Scientist: The target is an rRNA adenine methyltransferase from Bacteroidota: MFFDPENHVVKLCAEGITFEGEPEKAGLYYLMAWEAATNNEERFIAAHYVARIQPSALEKLKWDQIALTEALSVDKEYLKAAYPSLYLNLGKCHEDLSNFEAATEHYQQGLTFSDYLKDDGYGKMVKMRLESGLKRVSPKTST

The starting design is an 83-residue minibinder: QKPLNLADMFNLGTREAKEAAIAFDKEFIKLYERRLKELEKELEENKDSDSDAVKEAKLEYKYIKQALEETKALKEKLEKELQ

In silico complex, binder last:
């Protein structure tokens, strides 16, 4: 299954993405979506988009963690295609904060779900970025 | 940060679903075109290198170019369906 584009949270996020050239404005739509969210799936969607316009790695990590936690709580087969991207975003946040053990763990976890990615350009890029991220951070986790 | 393209997860059976997907596709086309230009500059500046970083940039270029073409095709298909 797939998201209902008639869903109010989805509509707010779709509106917000058209304003990403103006991050403050896009953020107003994304925060409205977060306030309107009533279930795990809606909270996952809203939190993911709120994270996009956060100004710091620490704030991005907070919201991307919420997005992953909510997505995992839905626990539906059709959402597993999103897990590699969610883990990629968290891996990058941890890497930017020099949390190299956590970054390694998240990149690894993203790769364990990589078979759920579509065999298209986007999916190949996500898998490649997970592999590259793991390669960058793994040496930094040993002494 | 890599954003999720929710259009990949829509049921495209309604006008509103197609309009939402087109909105997401338009923004992803901009992101892909910008990234391709960055990679073209990087690859030109390093055209005599075979480092791991250059090999990774070539793969990223290949996959983003594919994603751009796929996204444009979907957007055009949806636009025709709404006419």
């Amino acid at each position: 299954m797939f998201f209902d584009p008639e869903n109010h949270v989805v509509k707010l996020c779709a509106e917000g993405i058209t304003f990403e050239g103006e991050p403050e404005k896009a953020g107003l739509y994304y925060l409205m979506a977060w306030e309107a969210a009533t279930n795990n799936e809606e909270r996952f969607i809203a939190a993911h988009y709120v994270a996009r316009i956060q100004p710091s790695a620490l704030e991005k990590l907070k919201w991307d963690q919420i997005a992953l936690t909510e997505a995992l709580s839905v626990d539906k087969e059709y959402l597993k295609a999103a897990y590699p991207s969610l883990y990629l975003n968290l891996g990058k946040c941890h890497e930017d904060l020099s949390n190299f053990e956590a970054a390694t763990e998240h990149y690894q976890q993203g790769l364990t779900f990589s078979d759920y990615l579509k065999d298209d350009g986007y999916g190949k890029m996500v898998k490649m970025r997970l592999e590259s991220g793991l390669k960058r951070v793994s040496p930094k986790t040993s002494t | 940060q890599k954003p999720l393209n929710l259009a990949d997860m829509f049921n495209l059976g309604t006008r509103e679903a197609k309009e939402a997907a087109i909105a997401f596709d338009k923004e992803f086309i901009k992101l892909y075109e910008r990234r391709l230009k960055e990679l073209e500059k990087e690859l030109e500046e390093n055209k005599d290198s075979d480092s791991d970083a250059v090999k990774e940039a070539k793969l990223e270029y290949k996959y983003i170019k594919q994603a751009l073409e796929e996204t444009k095709a979907l957007k055009e298909k949806l636009e025709k369906e709404l006419q």

Where do they meet?

Colleague: The binder's opening loop runs past target Phe3, His48, Tyr49 and Asn89. Its first helix lies against target Pro5 and Ile17, its second along target Asp120 to Arg129. All the structures and binding effects are computed rather than measured, and may be mistaken.

Scientist: What does L74K do? Binder Leu74, in the second helix, has no lasting target contact.

Colleague: It outperforms the start by a wide margin in silico and becomes the working design. Lys74 makes no steady contact either. Binder Glu56 gains salt bridges to target Arg129 and Arg136, but nothing local explains the improvement.

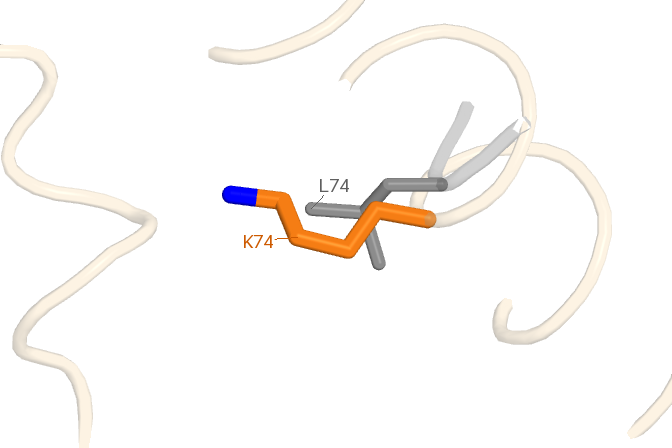
L74K, with no target residue near enough to draw; close-ups show old side chains gray, new ones orange and target residues blue. Each close-up shows one of several predicted models, with close polar atoms joined by dashes; some don't hold up in repeat predictions, and the text doesn't count them.

Scientist: And L6F+M9Y+Y63R? Binder Leu6 touches target Phe3, Ile45 and Tyr49; Met9, target Phe3 and Ala82; Tyr63, target Lys124, Met125 and Met128.

Colleague: Predicted affinity is far lower. No reliable pose emerges. Disrupted hydrophobic packing is plausible, but no single substitution can be blamed.

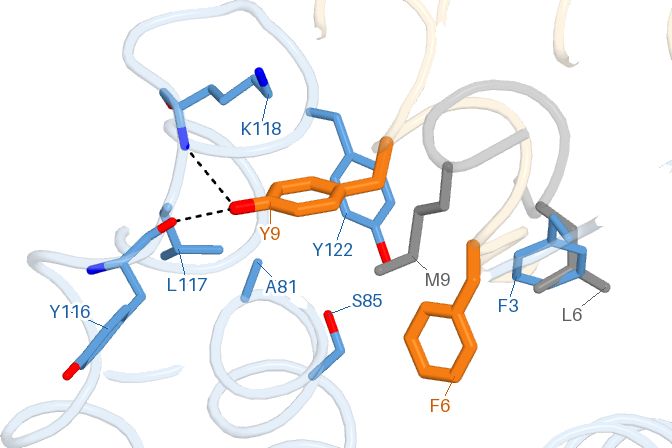
L6F+M9Y near target Phe3, Ala81 and Tyr122.

Scientist: K2V? Binder Lys2 touches target Met125, sits near positive Arg129 and hydrogen-bonds to Asn89 through its backbone.

Colleague: It scores about level and is not kept. Valine retains that bond and packs against target Leu88, Tyr122, Met125 and Arg129. Salt bridges lost by binder Glu56 may offset the added packing.

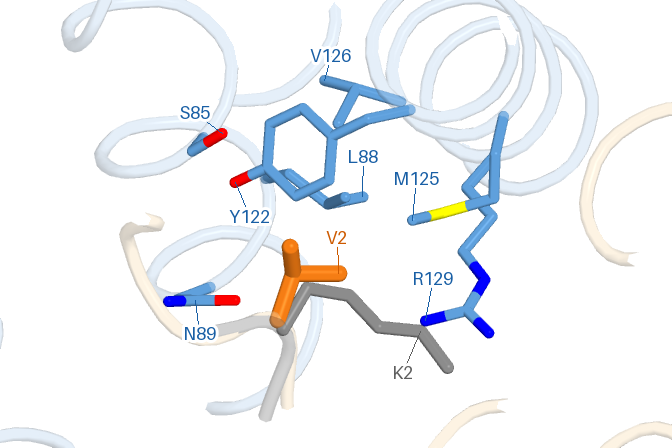
K2V among target Leu88, Asn89, Met125 and Arg129.

Scientist: What about M9V? Binder Met9 pairs backbones with target Phe3 and rests against Phe3 and Ala82.

Colleague: That is expected to reduce affinity sharply. Valine still touches target Phe3, but the pairing disappears, as do the loop's bonds to target Asn89 and Tyr122. Branching so near the backbone may distort the loop.

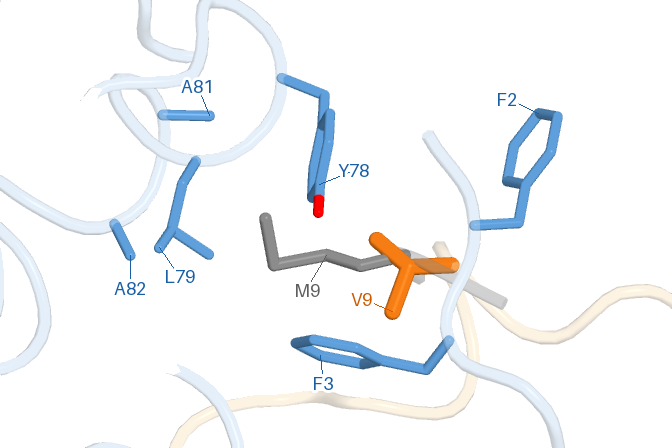
M9V beside target Phe3 and Ala82.

Scientist: A17F? Binder Ala17, in the first helix, meets target Pro5.

Colleague: It scores far below the working design, with no dependable placement. There is probably too little room for a ring.

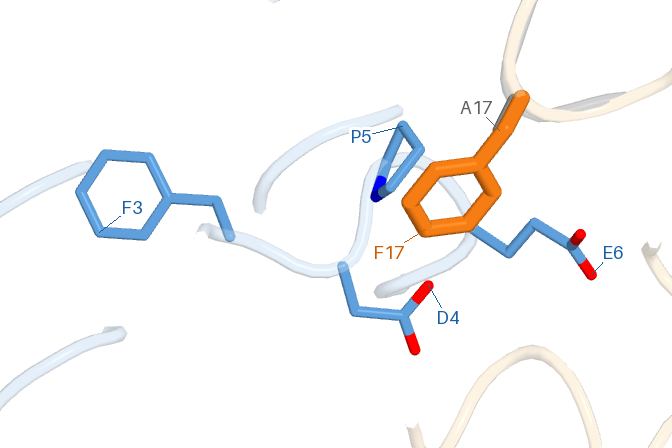
A17F overlaid on the earlier pose, near target Pro5 and Glu6.

Scientist: And A67K, where the binder's second helix touches target Gly121?

Colleague: It underperforms heavily in silico. The pose is uncertain, but glycine allows a close approach that a long lysine would probably obstruct.

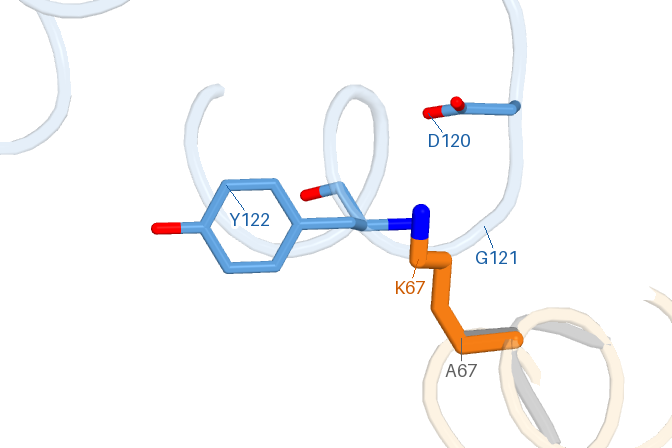
A67K overlaid on the earlier pose, near target Asp120, Gly121 and Tyr122.

Scientist: How does E27A fare? Binder Glu27 lies against target Ile17 and Thr18.

Colleague: Predicted affinity is higher, and this becomes the working design. Alanine nestles against target Ala14 and Ile17, a nonpolar patch that likely suits a methyl group better than a charge.

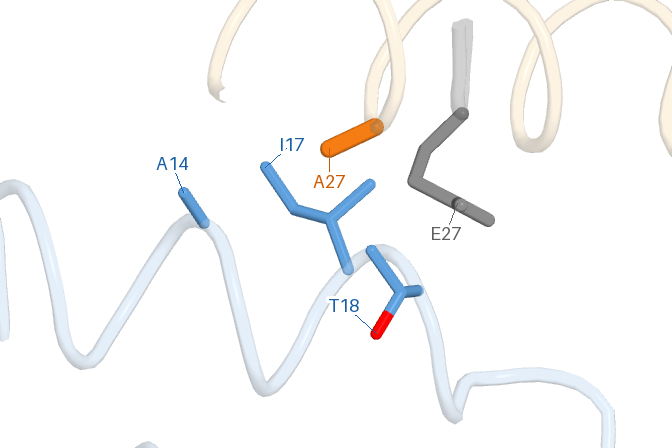
E27A facing target Ala14, Ile17 and Thr18.

Scientist: K2Q+P3V+M9F? In the binder's loop, Lys2 bonds to target Asn89, Pro3 touches target Arg52 and bonds to Tyr122, and Met9 pairs with target Phe3.

Colleague: Predicted affinity hardly moves, so the working design stays. Gln2 adds a hydrogen bond to target Arg129, Val3 reaches target Tyr49 but loses the Tyr122 bond, and Phe9 preserves the pairing. Gains and losses may cancel.

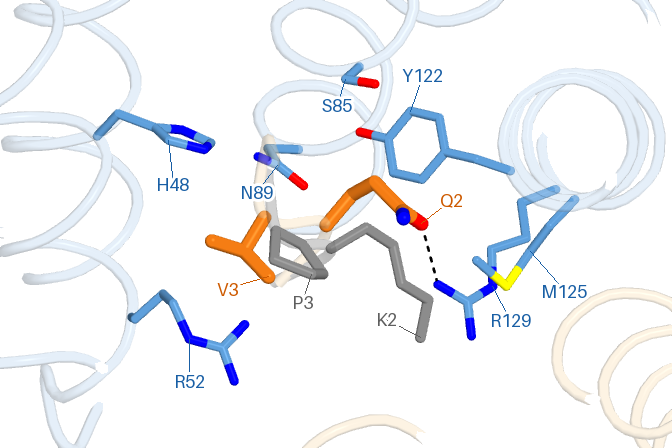
K2Q+P3V near target Arg52, Asn89, Tyr122 and Arg129.

Scientist: What of E70Y? Binder Glu70 touches the similarly charged target Asp120 and hydrogen-bonds to the backbone of Gly121.

Colleague: It scores far below the working design. Tyrosine only grazes target Asp120 and loses the bond, which apparently matters more than relieving the repulsion.

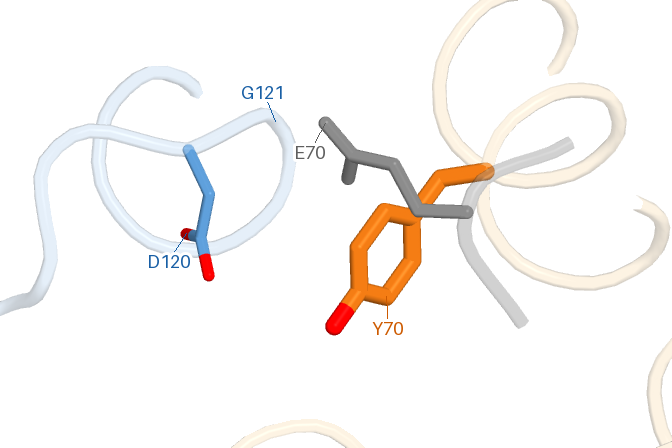
E70Y beside target Asp120 and Gly121.

Scientist: Q1R+N11W+Y63V? Binder Gln1 bonds to target Arg52 and Asp64, Asn11 pairs with target Phe3, and Tyr63 covers target Gly121, Lys124, Met125 and Met128.

Colleague: Together they are expected to reduce affinity greatly. Arg1 merely brushes target Arg129, Trp11 keeps the pairing and adds target Phe2, and Val63 retains only target Lys124 and Met125. The losses at either 1 or 63 could be responsible.

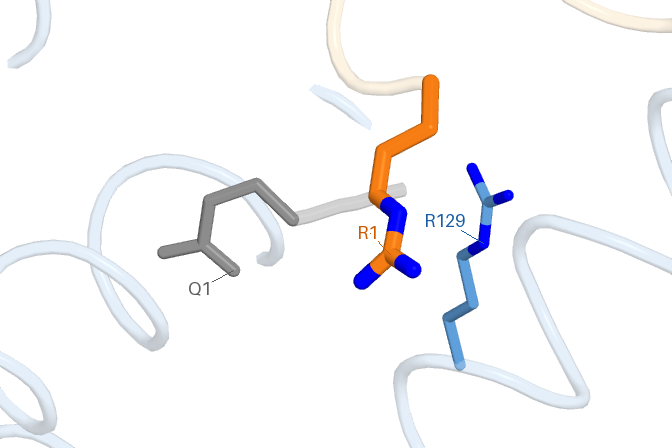
Q1R near target Arg129, with the old binder overlaid on the new pose.

Scientist: E56Q? Binder Glu56 touches target Met128 and Ser132 and forms salt bridges with Arg129 and Arg136.

Colleague: This design underperforms in silico. Glutamine keeps the packing and hydrogen-bonds to target Arg136, but both bridges go. Charge pairing seems useful, at least in this design.

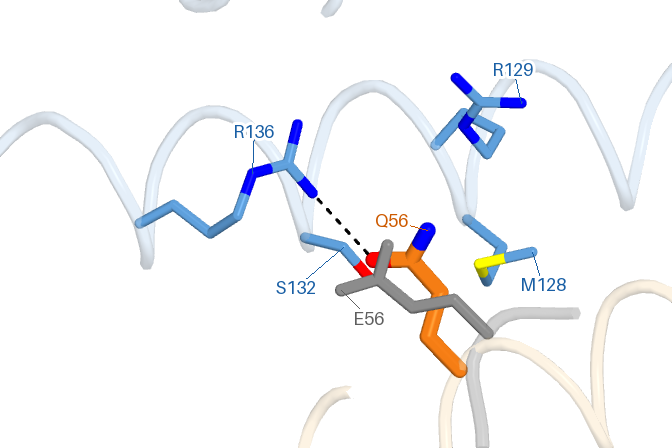
E56Q among target Met128, Arg129, Ser132 and Arg136.

Scientist: And P3R+A27P+E60D? Binder Pro3 contacts target Arg52 and Tyr122; Ala27, target Ala14 and Ile17; Glu60, target Met125 and Arg129.

Colleague: Predicted affinity is lower. Arg3 bridges to target Glu20 but loses the Tyr122 bond, Pro27 meets target Ile17 and Thr18, and Asp60 still bridges to target Arg129. Proline may strain the first helix, though its effect isn't isolated.

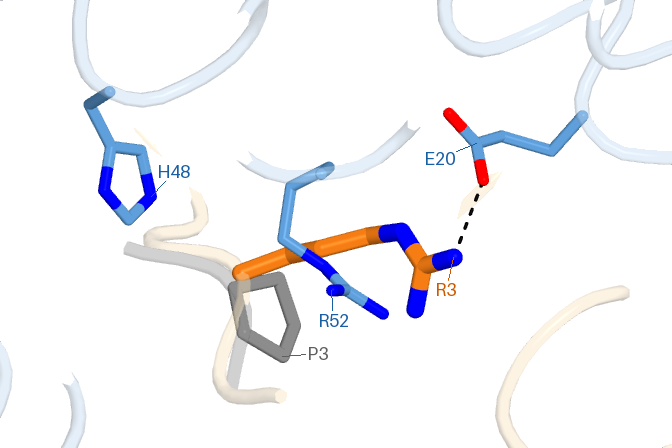
P3R near target Glu20, His48 and Arg52.

Scientist: What does M9G do? Binder Met9 still packs and pairs with target Phe3.

Colleague: It ties in silico and is not carried forward. Glycine loses the packing but keeps the backbone bond. Alongside valine and phenylalanine, this suggests the bond matters more than side-chain size.

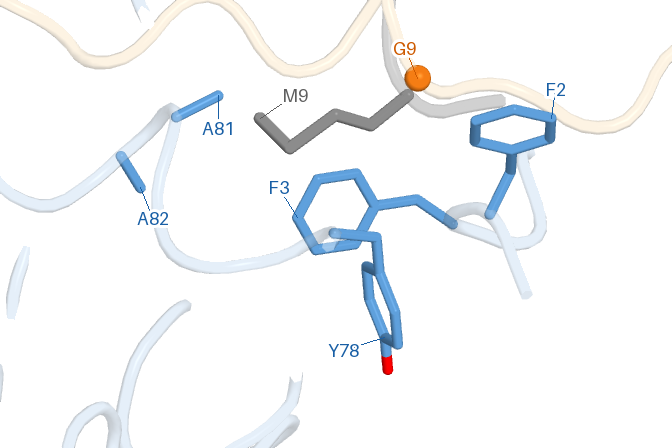
M9G beside target Phe3, Tyr78 and Ala82.

Scientist: L59F? Binder Leu59 leans on target Met128.

Colleague: Predicted affinity is essentially unchanged, so leucine stays. Phenylalanine touches the same methionine, and its extra bulk apparently adds nothing.

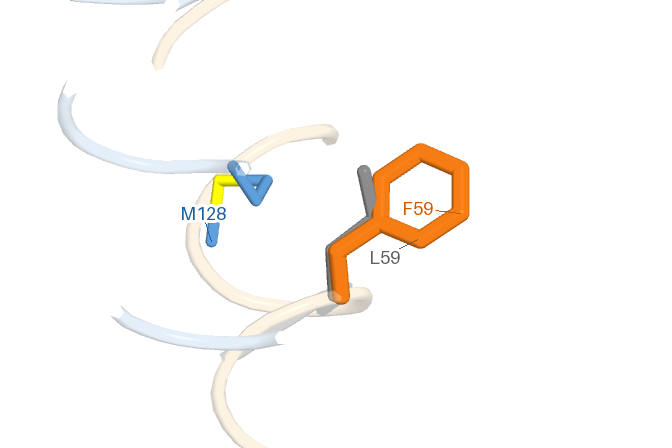
L59F against target Met128.

Scientist: K2V+Y32W+Q66R? Binder Lys2 contacts target Leu88, Asn89, Met125 and Arg129; Tyr32 skims target Tyr122; Gln66 touches target Gly121.

Colleague: The combination is expected to enhance affinity and becomes the working design. Val2 adds target Ser85, Trp32 settles against target Tyr122, and Arg66 touches target Asp120 and bonds to the backbone of Asp119. K2V alone was neutral earlier, hinting that the others contribute, perhaps through aromatic packing and a positive charge beside an acidic loop.

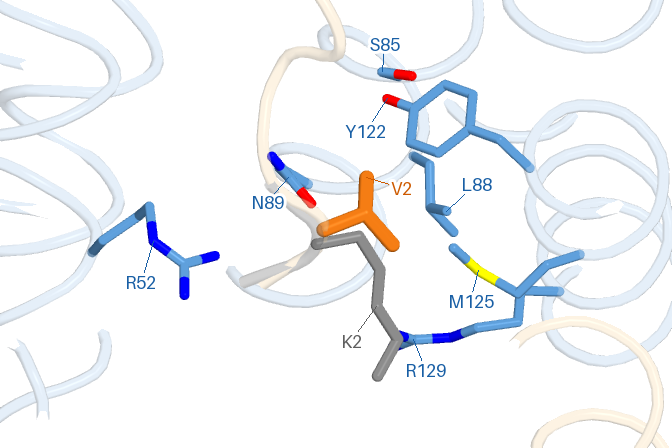
K2V among target Ser85, Leu88, Asn89 and Met125.

Scientist: N11F? Binder Asn11 touches target Phe2 and pairs backbones with Phe3.

Colleague: It scores about the same and is set aside. The target Phe2 contact goes, but the pairing survives, probably because it needs no particular side chain here.

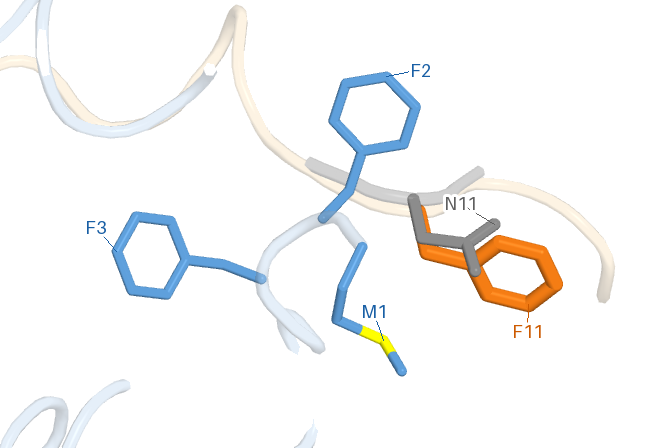
N11F near target Met1, Phe2 and Phe3.

Scientist: And E56V? Binder Glu56 touches target Met128 and Ser132, now bridging only to Arg136.

Colleague: Predicted affinity holds steady, and glutamate stays. Valine touches just target Met128, while binder Glu60 gains a bridge to target Arg129 that may compensate. A charge at 56 therefore seems dispensable in some settings.

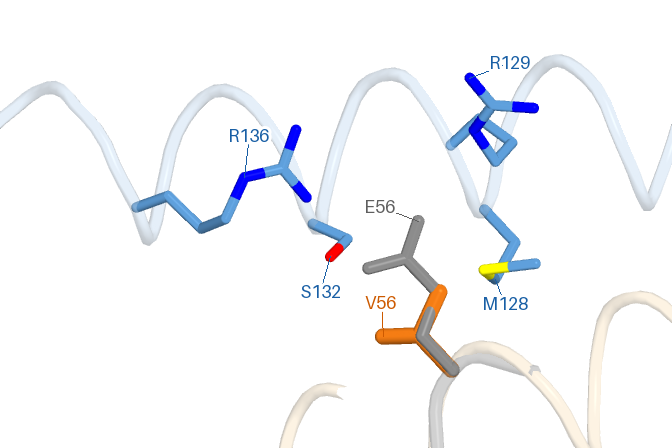
E56V near target Met128, Arg129 and Arg136.

Scientist: Which design comes out best overall?

Colleague: The one carrying K2V+E27A+Y32W+Q66R+L74K, which scores far above the start and has a confidently predicted interface: QVPLNLADMFNLGTREAKEAAIAFDKAFIKLWERRLKELEKELEENKDSDSDAVKEAKLEYKYIKRALEETKAKKEKLEKELQ

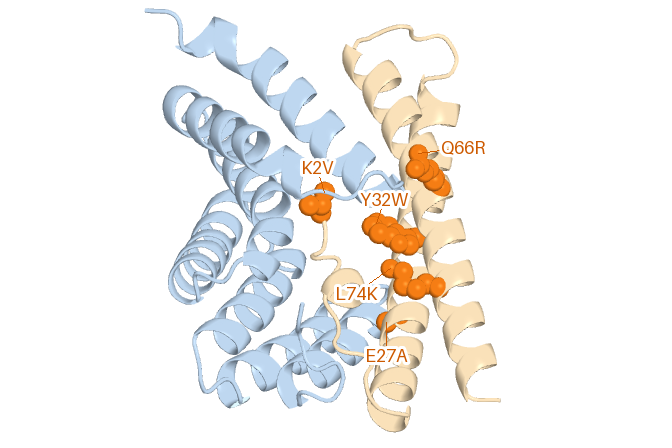
The final complex, target pale blue and binder pale orange, with side chains that differ from the start as orange spheres.

Scientist: So what does this target want from a binder?

Colleague: The predictions favor an opening loop held by backbone bonds: binder positions 1 to 4 with target Arg52, Asn89, Tyr122, His48 and Tyr49, and positions 9 and 11 with target Phe3. On the binder's helices, they favor small residues at 17, 27 and 67, and Glu70 bonded to target Gly121. Lys74 is favored without a clear reason. Support for binder Trp32 on target Tyr122, Tyr63 across the target's methionines and Arg66 by its acidic loop comes only from combined substitutions.

They argue against bulk at binder positions 17 and 67, valine at 9, glutamine at 56 and tyrosine at 70, and less certainly against proline within the first helix.